Side-chain changes in a nanobody against 5-carboxymethyl-2-hydroxymuconate Delta-isomerase

The target is 5-carboxymethyl-2-hydroxymuconate Delta-isomerase from Pseudomonas aeruginosa.

Target sequence: MPHLVIEATANLRLETSPGELLEQANAALFASGQFGEADIKSRFVTLEAYRQGTAAVERAYLHACLSILDGRDAATRQALGESLCEVLAGAVAGGGEEGVQVSGGEEGVQV

Starting nanobody, numbered sequentially along the chain: DVQLQASGGGSVQAGGSLRLSCVASQNVSKFKILGWYRQVPGSQRERVALIIGDLILYAGSVEGRFTISRDNAKNSIYLQMNNLKPEDSAVYYCRAASRRSYWGQGTQVTVSS

Co-folded model of the target and the binder:
Amino acid sequence: MPHLVIEATANLRLETSPGELLEQANAALFASGQFGEADIKSRFVTLEAYRQGTAAVERAYLHACLSILDGRDAATRQALGESLCEVLAGAVAGGGEEGVQVSGGEEGVQV
Amino acid sequence: DVQLQASGGGSVQAGGSLRLSCVASQNVSKFKILGWYRQVPGSQRERVALIIGDLILYAGSVEGRFTISRDNAKNSIYLQMNNLKPEDSAVYYCRAASRRSYWGQGTQVTVSS
């Protein structure tokens, strides 16, 4: 089952609401043709404690992790990551940093 | 740099129709997200309609009455608004987004009873 977690530092400014961002992210995943509509689960987490780097400057960032079951090739995982990155980067207001990580190939690695 | 020019707003009576247009300075096929938003003073901007890849989404309040479309040859995005209601009155903004969001300047829609 696809599982998306979006984590953003509390000081990050978004051009859309978190709820709208989740809607757009789920839509992008559904448009990929890889998942059933009802199977896509996502959540947004505001980080109250965070740090980027060691410099004494205020920074903000967003990180997303998509976890999917095994059985998809690298090209498919890359396309999913790129689609998510476009949605997430498009939502970050100027001055924020974003990183999207797709943890492709995760197959209930916890036993 | 992408510039979006929104137009087509105006005043109409309830039940009327308007068609909004948004012309982009670059090919609209390059954008993952194309859409229309609206905002009334004192409220947050709300999503009206989006095109994401081949998928189209509408706000529940406009579904069945509004139609979003695009014309890649004209670098344009449209919003056909039918059966307009007073609660549809707002400034309408178009959006084009890929790794960055670009917004139109807005066009006013006013629907009177």

All structures and binding effects here are computed, not measured, and may be mistaken.

The first variant makes the changes p.Leu50Ala, p.Leu55Pro, p.Ser98Arg and p.Ser101Val in the nanobody, and predicted affinity falls sharply. In the starting design, CDR2 rests Leu50 against target Gln24 and Leu55 against target Ala27 and Phe30, while Ser101 in CDR3 hydrogen-bonds to the target's Gly90 backbone. The variant cannot be placed reliably. Lost packing is a plausible cause, and the starting design remains the parent sequence, the one on which new changes are made.

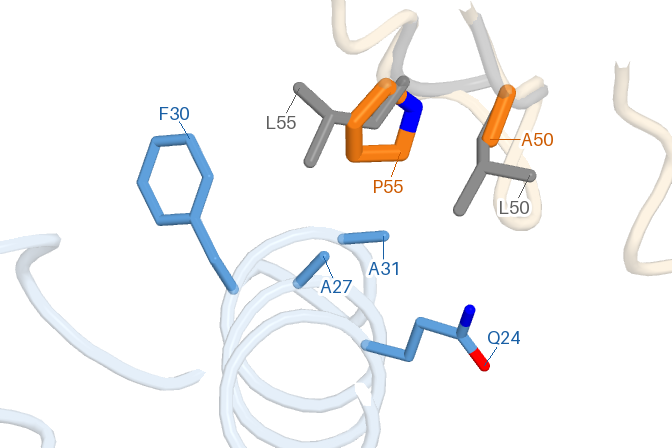
p.Leu55Pro and p.Leu50Ala laid onto the parent's pose near target Gln24, Ala27 and Phe30, with old side chains gray, new ones orange and target residues blue. Dashes in these pictures mark polar contacts in a single prediction; a bond that most other predictions lack is treated as absent in the text.

With p.Ile52Val and p.Arg100Lys, predicted binding is stronger. Ile52 in CDR2 lies against target Gln24 and Ala28; valine, one carbon smaller, sits on Ala27 and Ala28 instead. Position 100 only grazes the target either way. Elsewhere, binder Leu55 reaches target Ala31, and binder Ser98 and Arg99 engage target Glu86, suggesting that the nanobody settles closer. Both changes enter the parent sequence.

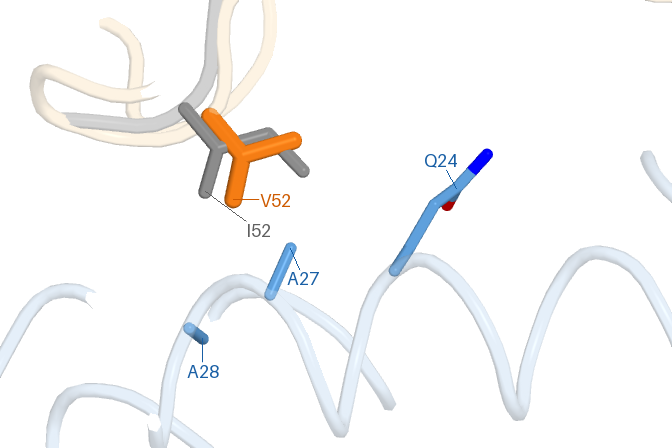
p.Ile52Val beside target Gln24, Ala27 and Ala28.

The pair p.Leu55Val and p.Ala97Gln is expected to enhance affinity. Val55 keeps the leucine's contacts with target Ala27, Phe30 and Ala31. In CDR3, Ala97 hardly meets target Gly90, whereas glutamine packs against it and hydrogen-bonds to the backbone of Glu86 and Val87. These bonds probably outweigh the few contacts lost, including binder Ser98's bond to target Glu86, though neither change is tested alone. Both are carried forward.

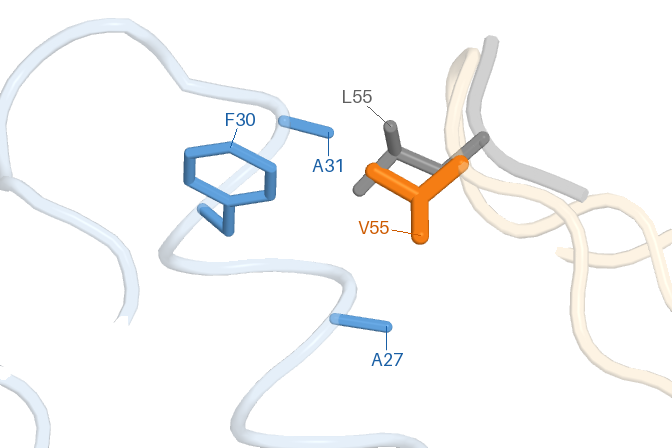
p.Leu55Val beside target Ala27, Phe30 and Ala31.

Combining p.Val52Pro, p.Asp54Asn, p.Gln97Arg and p.Ser101Thr gives a much poorer predicted binder. No dependable pose emerges, so only the old contacts can guide us. Binder positions 54 and 101 are marginal in the parent, but Val52 covers two target alanines and Gln97 bonds to the target backbone. Proline may distort CDR2, and arginine may be too long to replace the glutamine. The parent sequence stands.

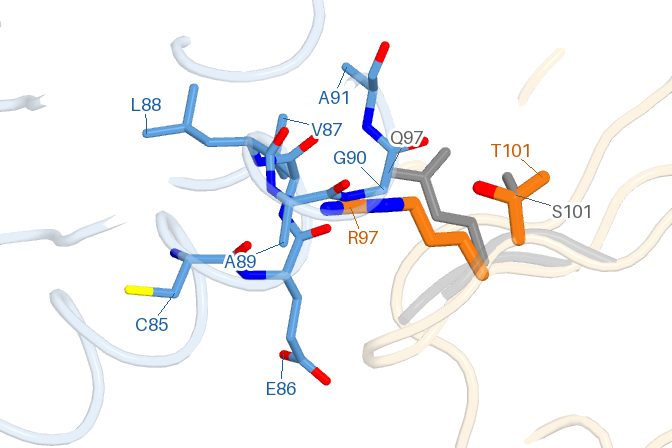
p.Gln97Arg and p.Ser101Thr laid onto the parent's pose near target residues Cys85 to Ala91.

Predicted affinity falls with p.Val52Leu and p.Arg99His. His99 packs against target Glu86 and Ala89 as arginine does, although it is mostly uncharged beside that acid. Leu52 adds target Gln24 to its contacts, but binder Val55 loses target Ala27. The larger side chain may crowd its neighbor off the helix. Neither change is kept.

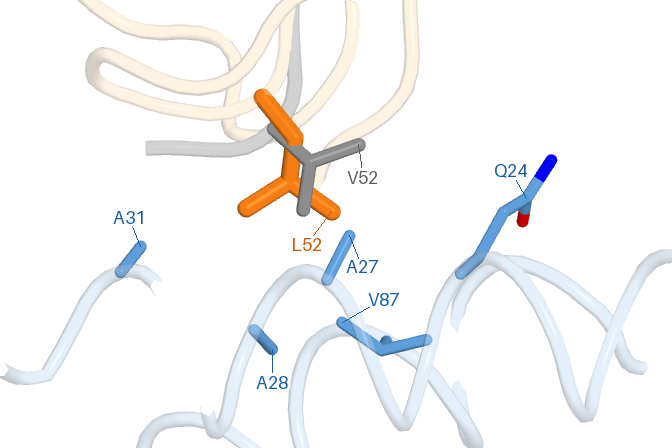
p.Val52Leu with target Gln24, Ala27, Ala28 and Ala31.

A variant carrying p.Lys30Arg, p.Lys32Val, p.Gly53Leu and p.Ser101Met is predicted to bind better. In CDR1, position 30 has no lasting contact, while position 32 trades a hydrogen bond to target Ser83 for packing on Val87, still touching Glu86. Leu53 covers target Ala28 and Ala31, which glycine has no side chain to do, and Met101 lies against target Glu15. Binder Arg95 shifts its hydrogen bond from the target's Gly90 backbone to Gln24. Added nonpolar contact is a likely explanation, and all four changes join the parent sequence.

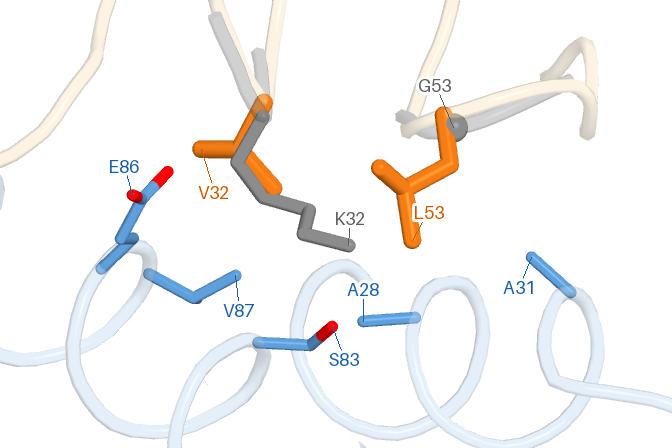
p.Lys32Val and p.Gly53Leu with target Ala28, Ala31, Ser83, Glu86 and Val87.

For p.Leu57Ile, p.Gln97His, p.Ser98Leu and p.Met101Arg together, predicted binding is far weaker. Ile57 keeps target Glu23 and Ala27, and Leu98 remains peripheral. His97 bonds to target Glu86 but not to the Val87 backbone, and Arg101 forms a salt bridge with target Glu15. Meanwhile, binder Val32 leaves target Val87, and binder Ile33 and Arg95 leave target Gln24. New polar contacts apparently fail to repay these losses, and the variant is dropped.

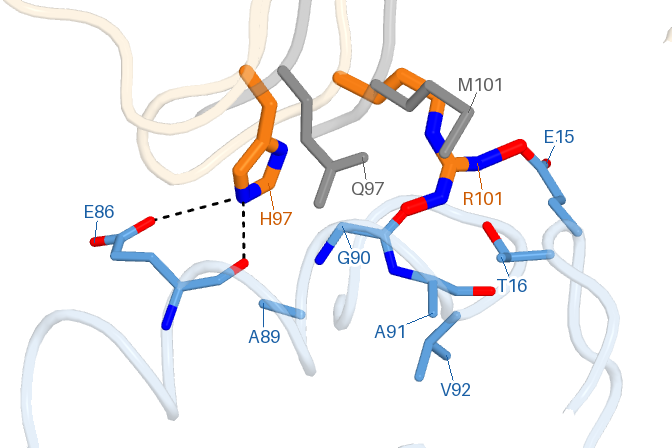
p.Gln97His and p.Met101Arg with target Glu15, Glu86 and Gly90.

The changes p.Ile33Leu and p.Gln97Ala are expected to reduce affinity greatly. Leu33 touches target Gln24 just as isoleucine does, but Ala97 is too short for the glutamine's backbone bonds and makes no stable contact. Binder Val32 again loses target Val87, and binder Arg95 swaps target Gln24 for Thr16. This suggests that Gln97 helps hold the surrounding interface in place. The parent is retained.

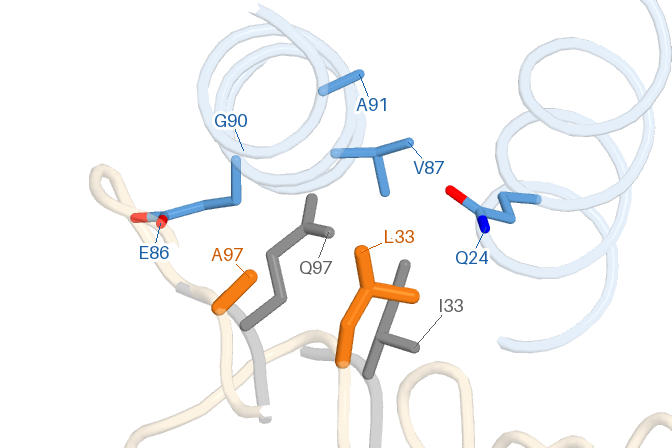
p.Gln97Ala and p.Ile33Leu with target Gln24, Glu86, Val87 and Gly90.

Introducing p.Val32Lys and p.Arg95Gln yields a poorer predicted binder. Lys32 keeps target Glu86 but gives up Val87, a natural partner for valine. The shorter Gln95 cannot sustain the arginine's bond to target Gln24, and binder Met101 loses target Glu15. Either change could be responsible, and both are discarded.

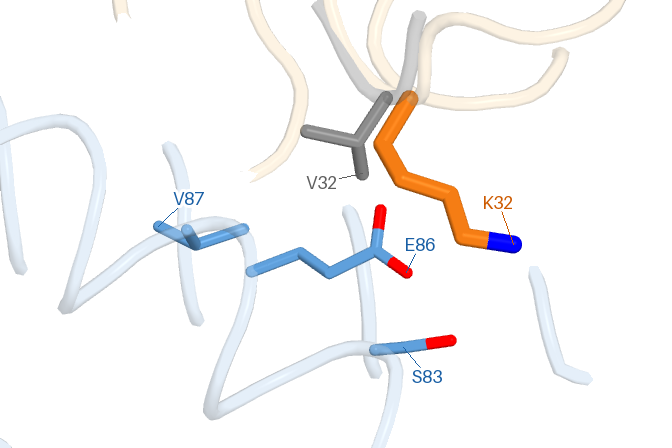
p.Val32Lys beside target Ser83, Glu86 and Val87.

With p.Val55Met and p.Gln97Met, predicted affinity falls steeply. Met55 retains target Ala27 and Phe30 but not Ala31. Met97 packs on target Val87 and Gly90, yet has no amide to bond to their stretch of backbone. Binder Val32 and Arg95 also lose target Val87 and Gln24, respectively. Filling the space at 97 seems insufficient, so the parent stays.

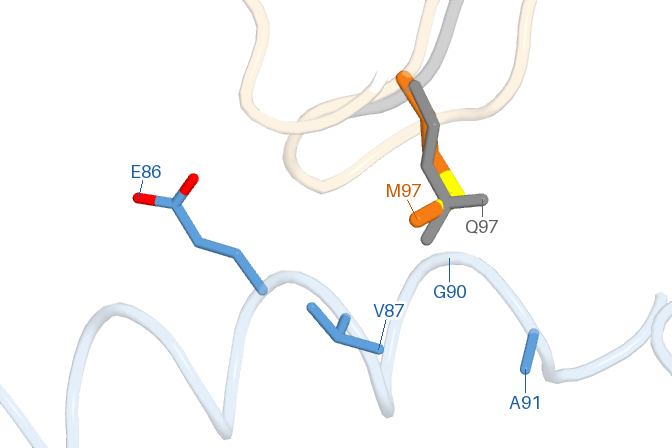
p.Gln97Met with target Glu86, Val87, Gly90 and Ala91.

The variant with p.Leu53Phe and p.Leu57Glu is predicted to bind worse. Phe53 keeps target Ala28 and Ala31 and extends to Ser83, while binder Val32 loses target Val87. Glu57 replaces leucine's packing on target Glu23 and Ala27 with a negative charge near Glu23. Repulsion is a likely contributor, and the pair is not adopted.

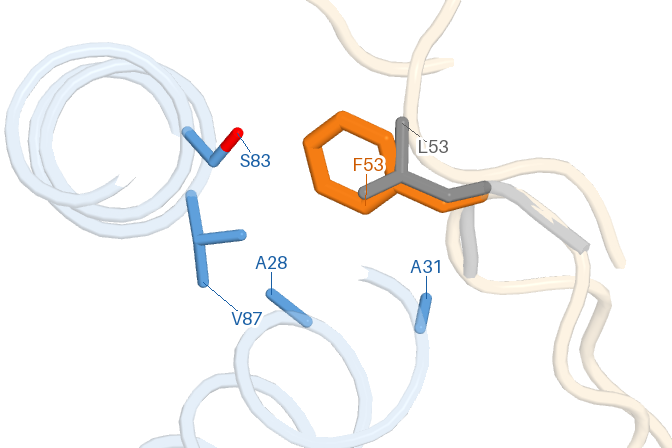
p.Leu53Phe among target Ala28, Ala31, Ser83 and Val87.

Predicted binding is weaker with p.Leu50His and p.Leu57Arg. His50 preserves packing on target Gln24, adds a hydrogen bond to it and reaches Glu23. Arg57 might seem a good partner for target Glu23, but it merely brushes that residue and loses Ala27. Since both charges appear in poorer variants, position 57 probably serves best as a nonpolar contact. The parent is unchanged.

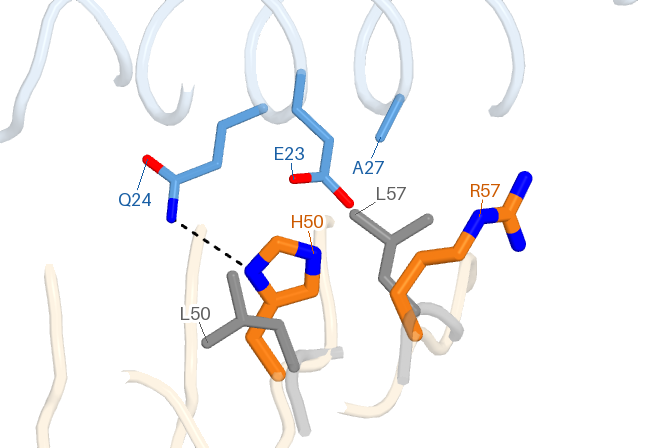
p.Leu50His and p.Leu57Arg with target Glu23, Gln24 and Ala27.

Making p.Ile33Gln and p.Leu57Phe is expected to reduce affinity severely. In the parent, Ile33 rests on target Gln24 and Leu57 on target Glu23 and Ala27. The variant has no trustworthy pose, leaving the cause uncertain: glutamine removes a hydrophobic side chain, and the rigid ring may fit poorly against the helix. It is set aside.

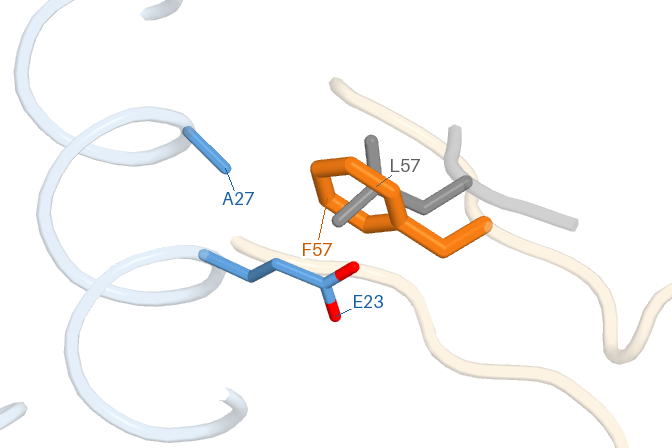
p.Leu57Phe beside target Glu23 and Ala27.

The set p.Leu50Gly, p.Leu53Lys, p.Val55Ser and p.Arg95Met makes a far poorer predicted binder. It replaces three CDR2 side chains that cover target Gln24, Ala27, Ala28, Phe30 and Ala31, and removes the group that bonds binder position 95 to target Gln24. No convincing pose is found, consistent with stripping much of the nonpolar face. None of these changes is kept.

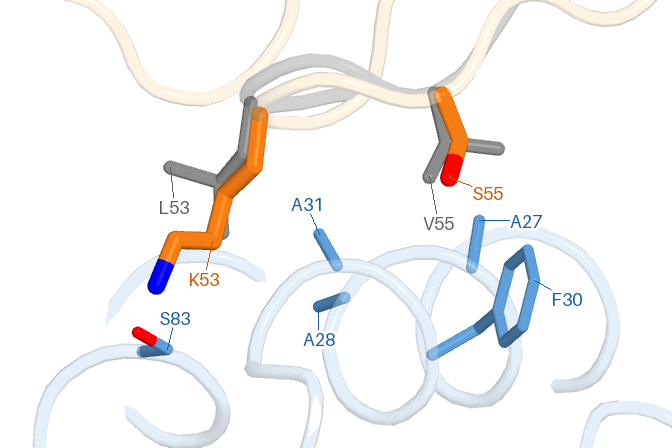
p.Leu53Lys and p.Val55Ser laid onto the parent's pose near target Ala27, Ala28, Phe30 and Ala31.

Predicted affinity drops a long way with p.Asp54Val and p.Val55Trp. Asp54 scarcely contacts target Ala31, while Val55 fits against target Ala27, Phe30 and Ala31. The variant's placement is unresolved. Tryptophan may be too bulky there, or losing aspartate may disturb the CDR2 turn. The parent carries on.

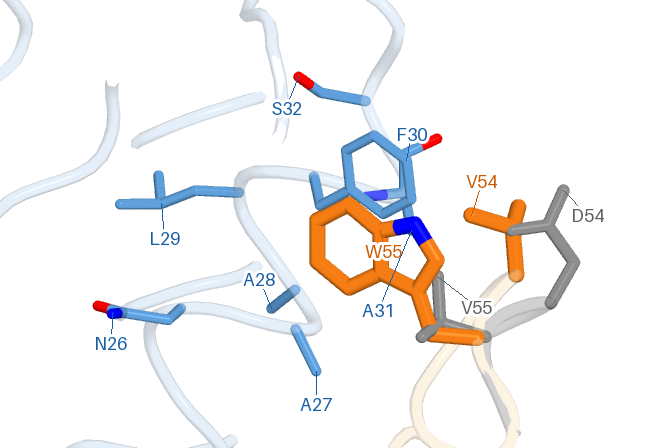
p.Val55Trp and p.Asp54Val laid onto the parent's pose near target residues Asn26 to Ser32.

With p.Val32Thr and p.Leu53Ile, predicted binding is essentially unchanged. Ile53 covers target Ala28 and Ala31 as leucine does. Threonine resembles valine in shape, and its hydroxyl gains a hydrogen bond to target Glu86 as the Val87 contact goes. The exchange appears roughly even, and the parent is not replaced.

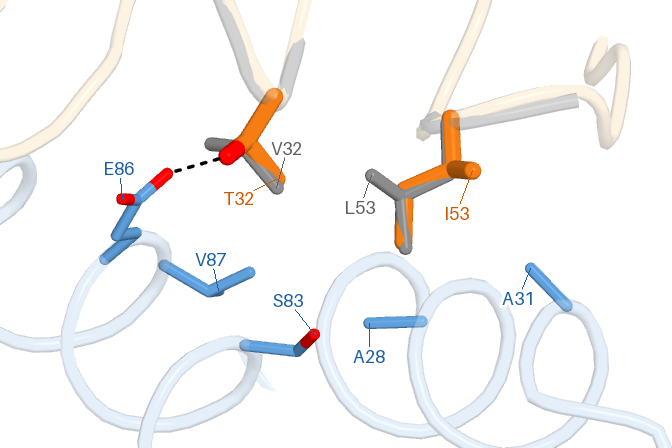
p.Leu53Ile and p.Val32Thr with target Ala28, Ala31, Glu86 and Val87.

A variant with p.Gln97Asn and p.Met101Asn is predicted to bind worse. Asn97, one methylene shorter, keeps the bond to the target's Glu86 backbone but misses Val87 and Gly90. Asn101 exchanges packing on target Glu15 for hydrogen bonds to Glu15 and the Gly90 backbone, and binder Val32 loses target Val87. The amide's reach at 97 seems to matter. Both changes are dropped.

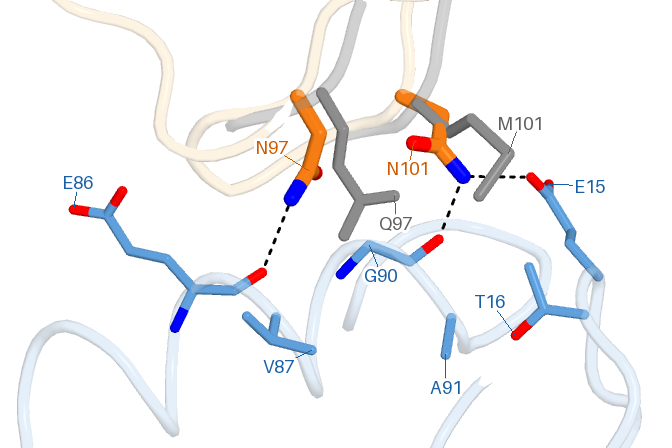
p.Gln97Asn and p.Met101Asn with target Glu15, Glu86, Val87 and Gly90.

Together, p.Leu50Ala, p.Arg95Gly, p.Ser98Ala and p.Arg99Gly lower predicted affinity. The nanobody adopts a different pose, in which positions 50 and 95 both lose target Gln24. Ala98 stays marginal, and Gly99 offers only a backbone bond to target Glu86, where arginine packs on Glu86 and Ala89 and shares a backbone bond with Gly90. These larger side chains presumably help fix the orientation, and the parent keeps them.

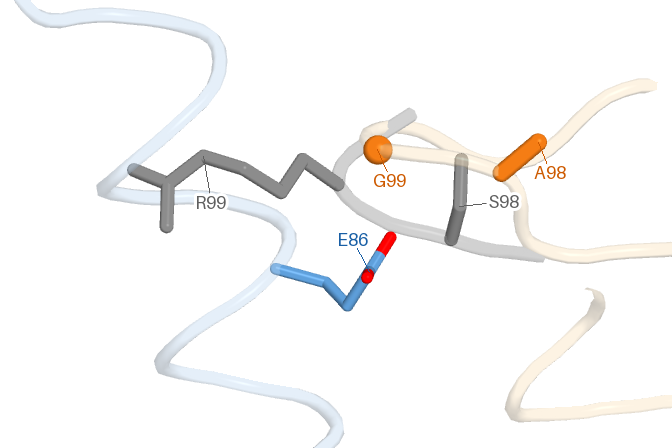
p.Arg99Gly and p.Ser98Ala near target Glu86, with the parent laid onto the new pose.

Predicted binding weakens with p.Leu53Pro and p.Leu57Val. Pro53 holds target Ala31 but loses Ala28, and Val57 holds target Glu23 but loses Ala27. Both remain nonpolar, so shorter reach is a reasonable explanation, though proline may also strain the loop. The variant is not kept.

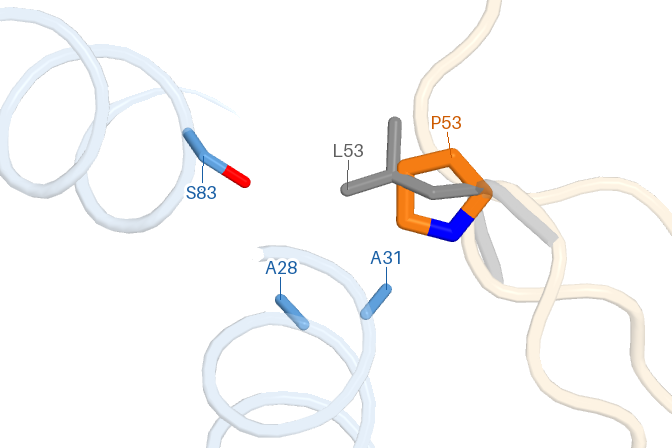
p.Leu53Pro beside target Ala28, Ala31 and Ser83.

The best design overall is the parent sequence holding p.Lys30Arg, p.Lys32Val, p.Ile52Val, p.Gly53Leu, p.Leu55Val, p.Ala97Gln, p.Arg100Lys and p.Ser101Met. It is a much better predicted binder than the start, and its interface is modelled with confidence.

Final sequence: DVQLQASGGGSVQAGGSLRLSCVASQNVSRFVILGWYRQVPGSQRERVALIVLDVILYAGSVEGRFTISRDNAKNSIYLQMNNLKPEDSAVYYCRAQSRKMYWGQGTQVTVSS

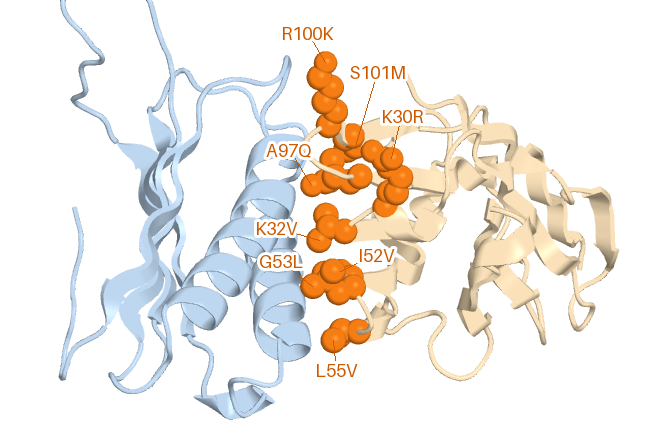
The whole final complex, with the target pale blue, the nanobody pale orange and side chains that differ from the start as orange spheres.

For this target, the predictions favor aliphatic side chains of moderate size along the helix running from Glu23 to Ala31: valine at binder positions 52 and 55, leucine at 50 and 57, leucine or isoleucine at 53, and isoleucine at 33. Binder Tyr37 and Arg95 supply hydrogen bonds to target Gln24, and framework Arg47 pairs with target Glu23.

Against target Glu86 to Gly90, they favor glutamine at binder position 97, with both the length and the amide to bond to the backbone, supported by valine or threonine at 32 and arginine at 99. Binder Met101 adds packing on target Glu15.

Since changes always come in groups, these preferences are inferences. The predictions argue against replacing Gln97, putting proline or bulky rings on the CDR2 contact face, placing a charge at 57, or giving up established packing for extra polar contacts.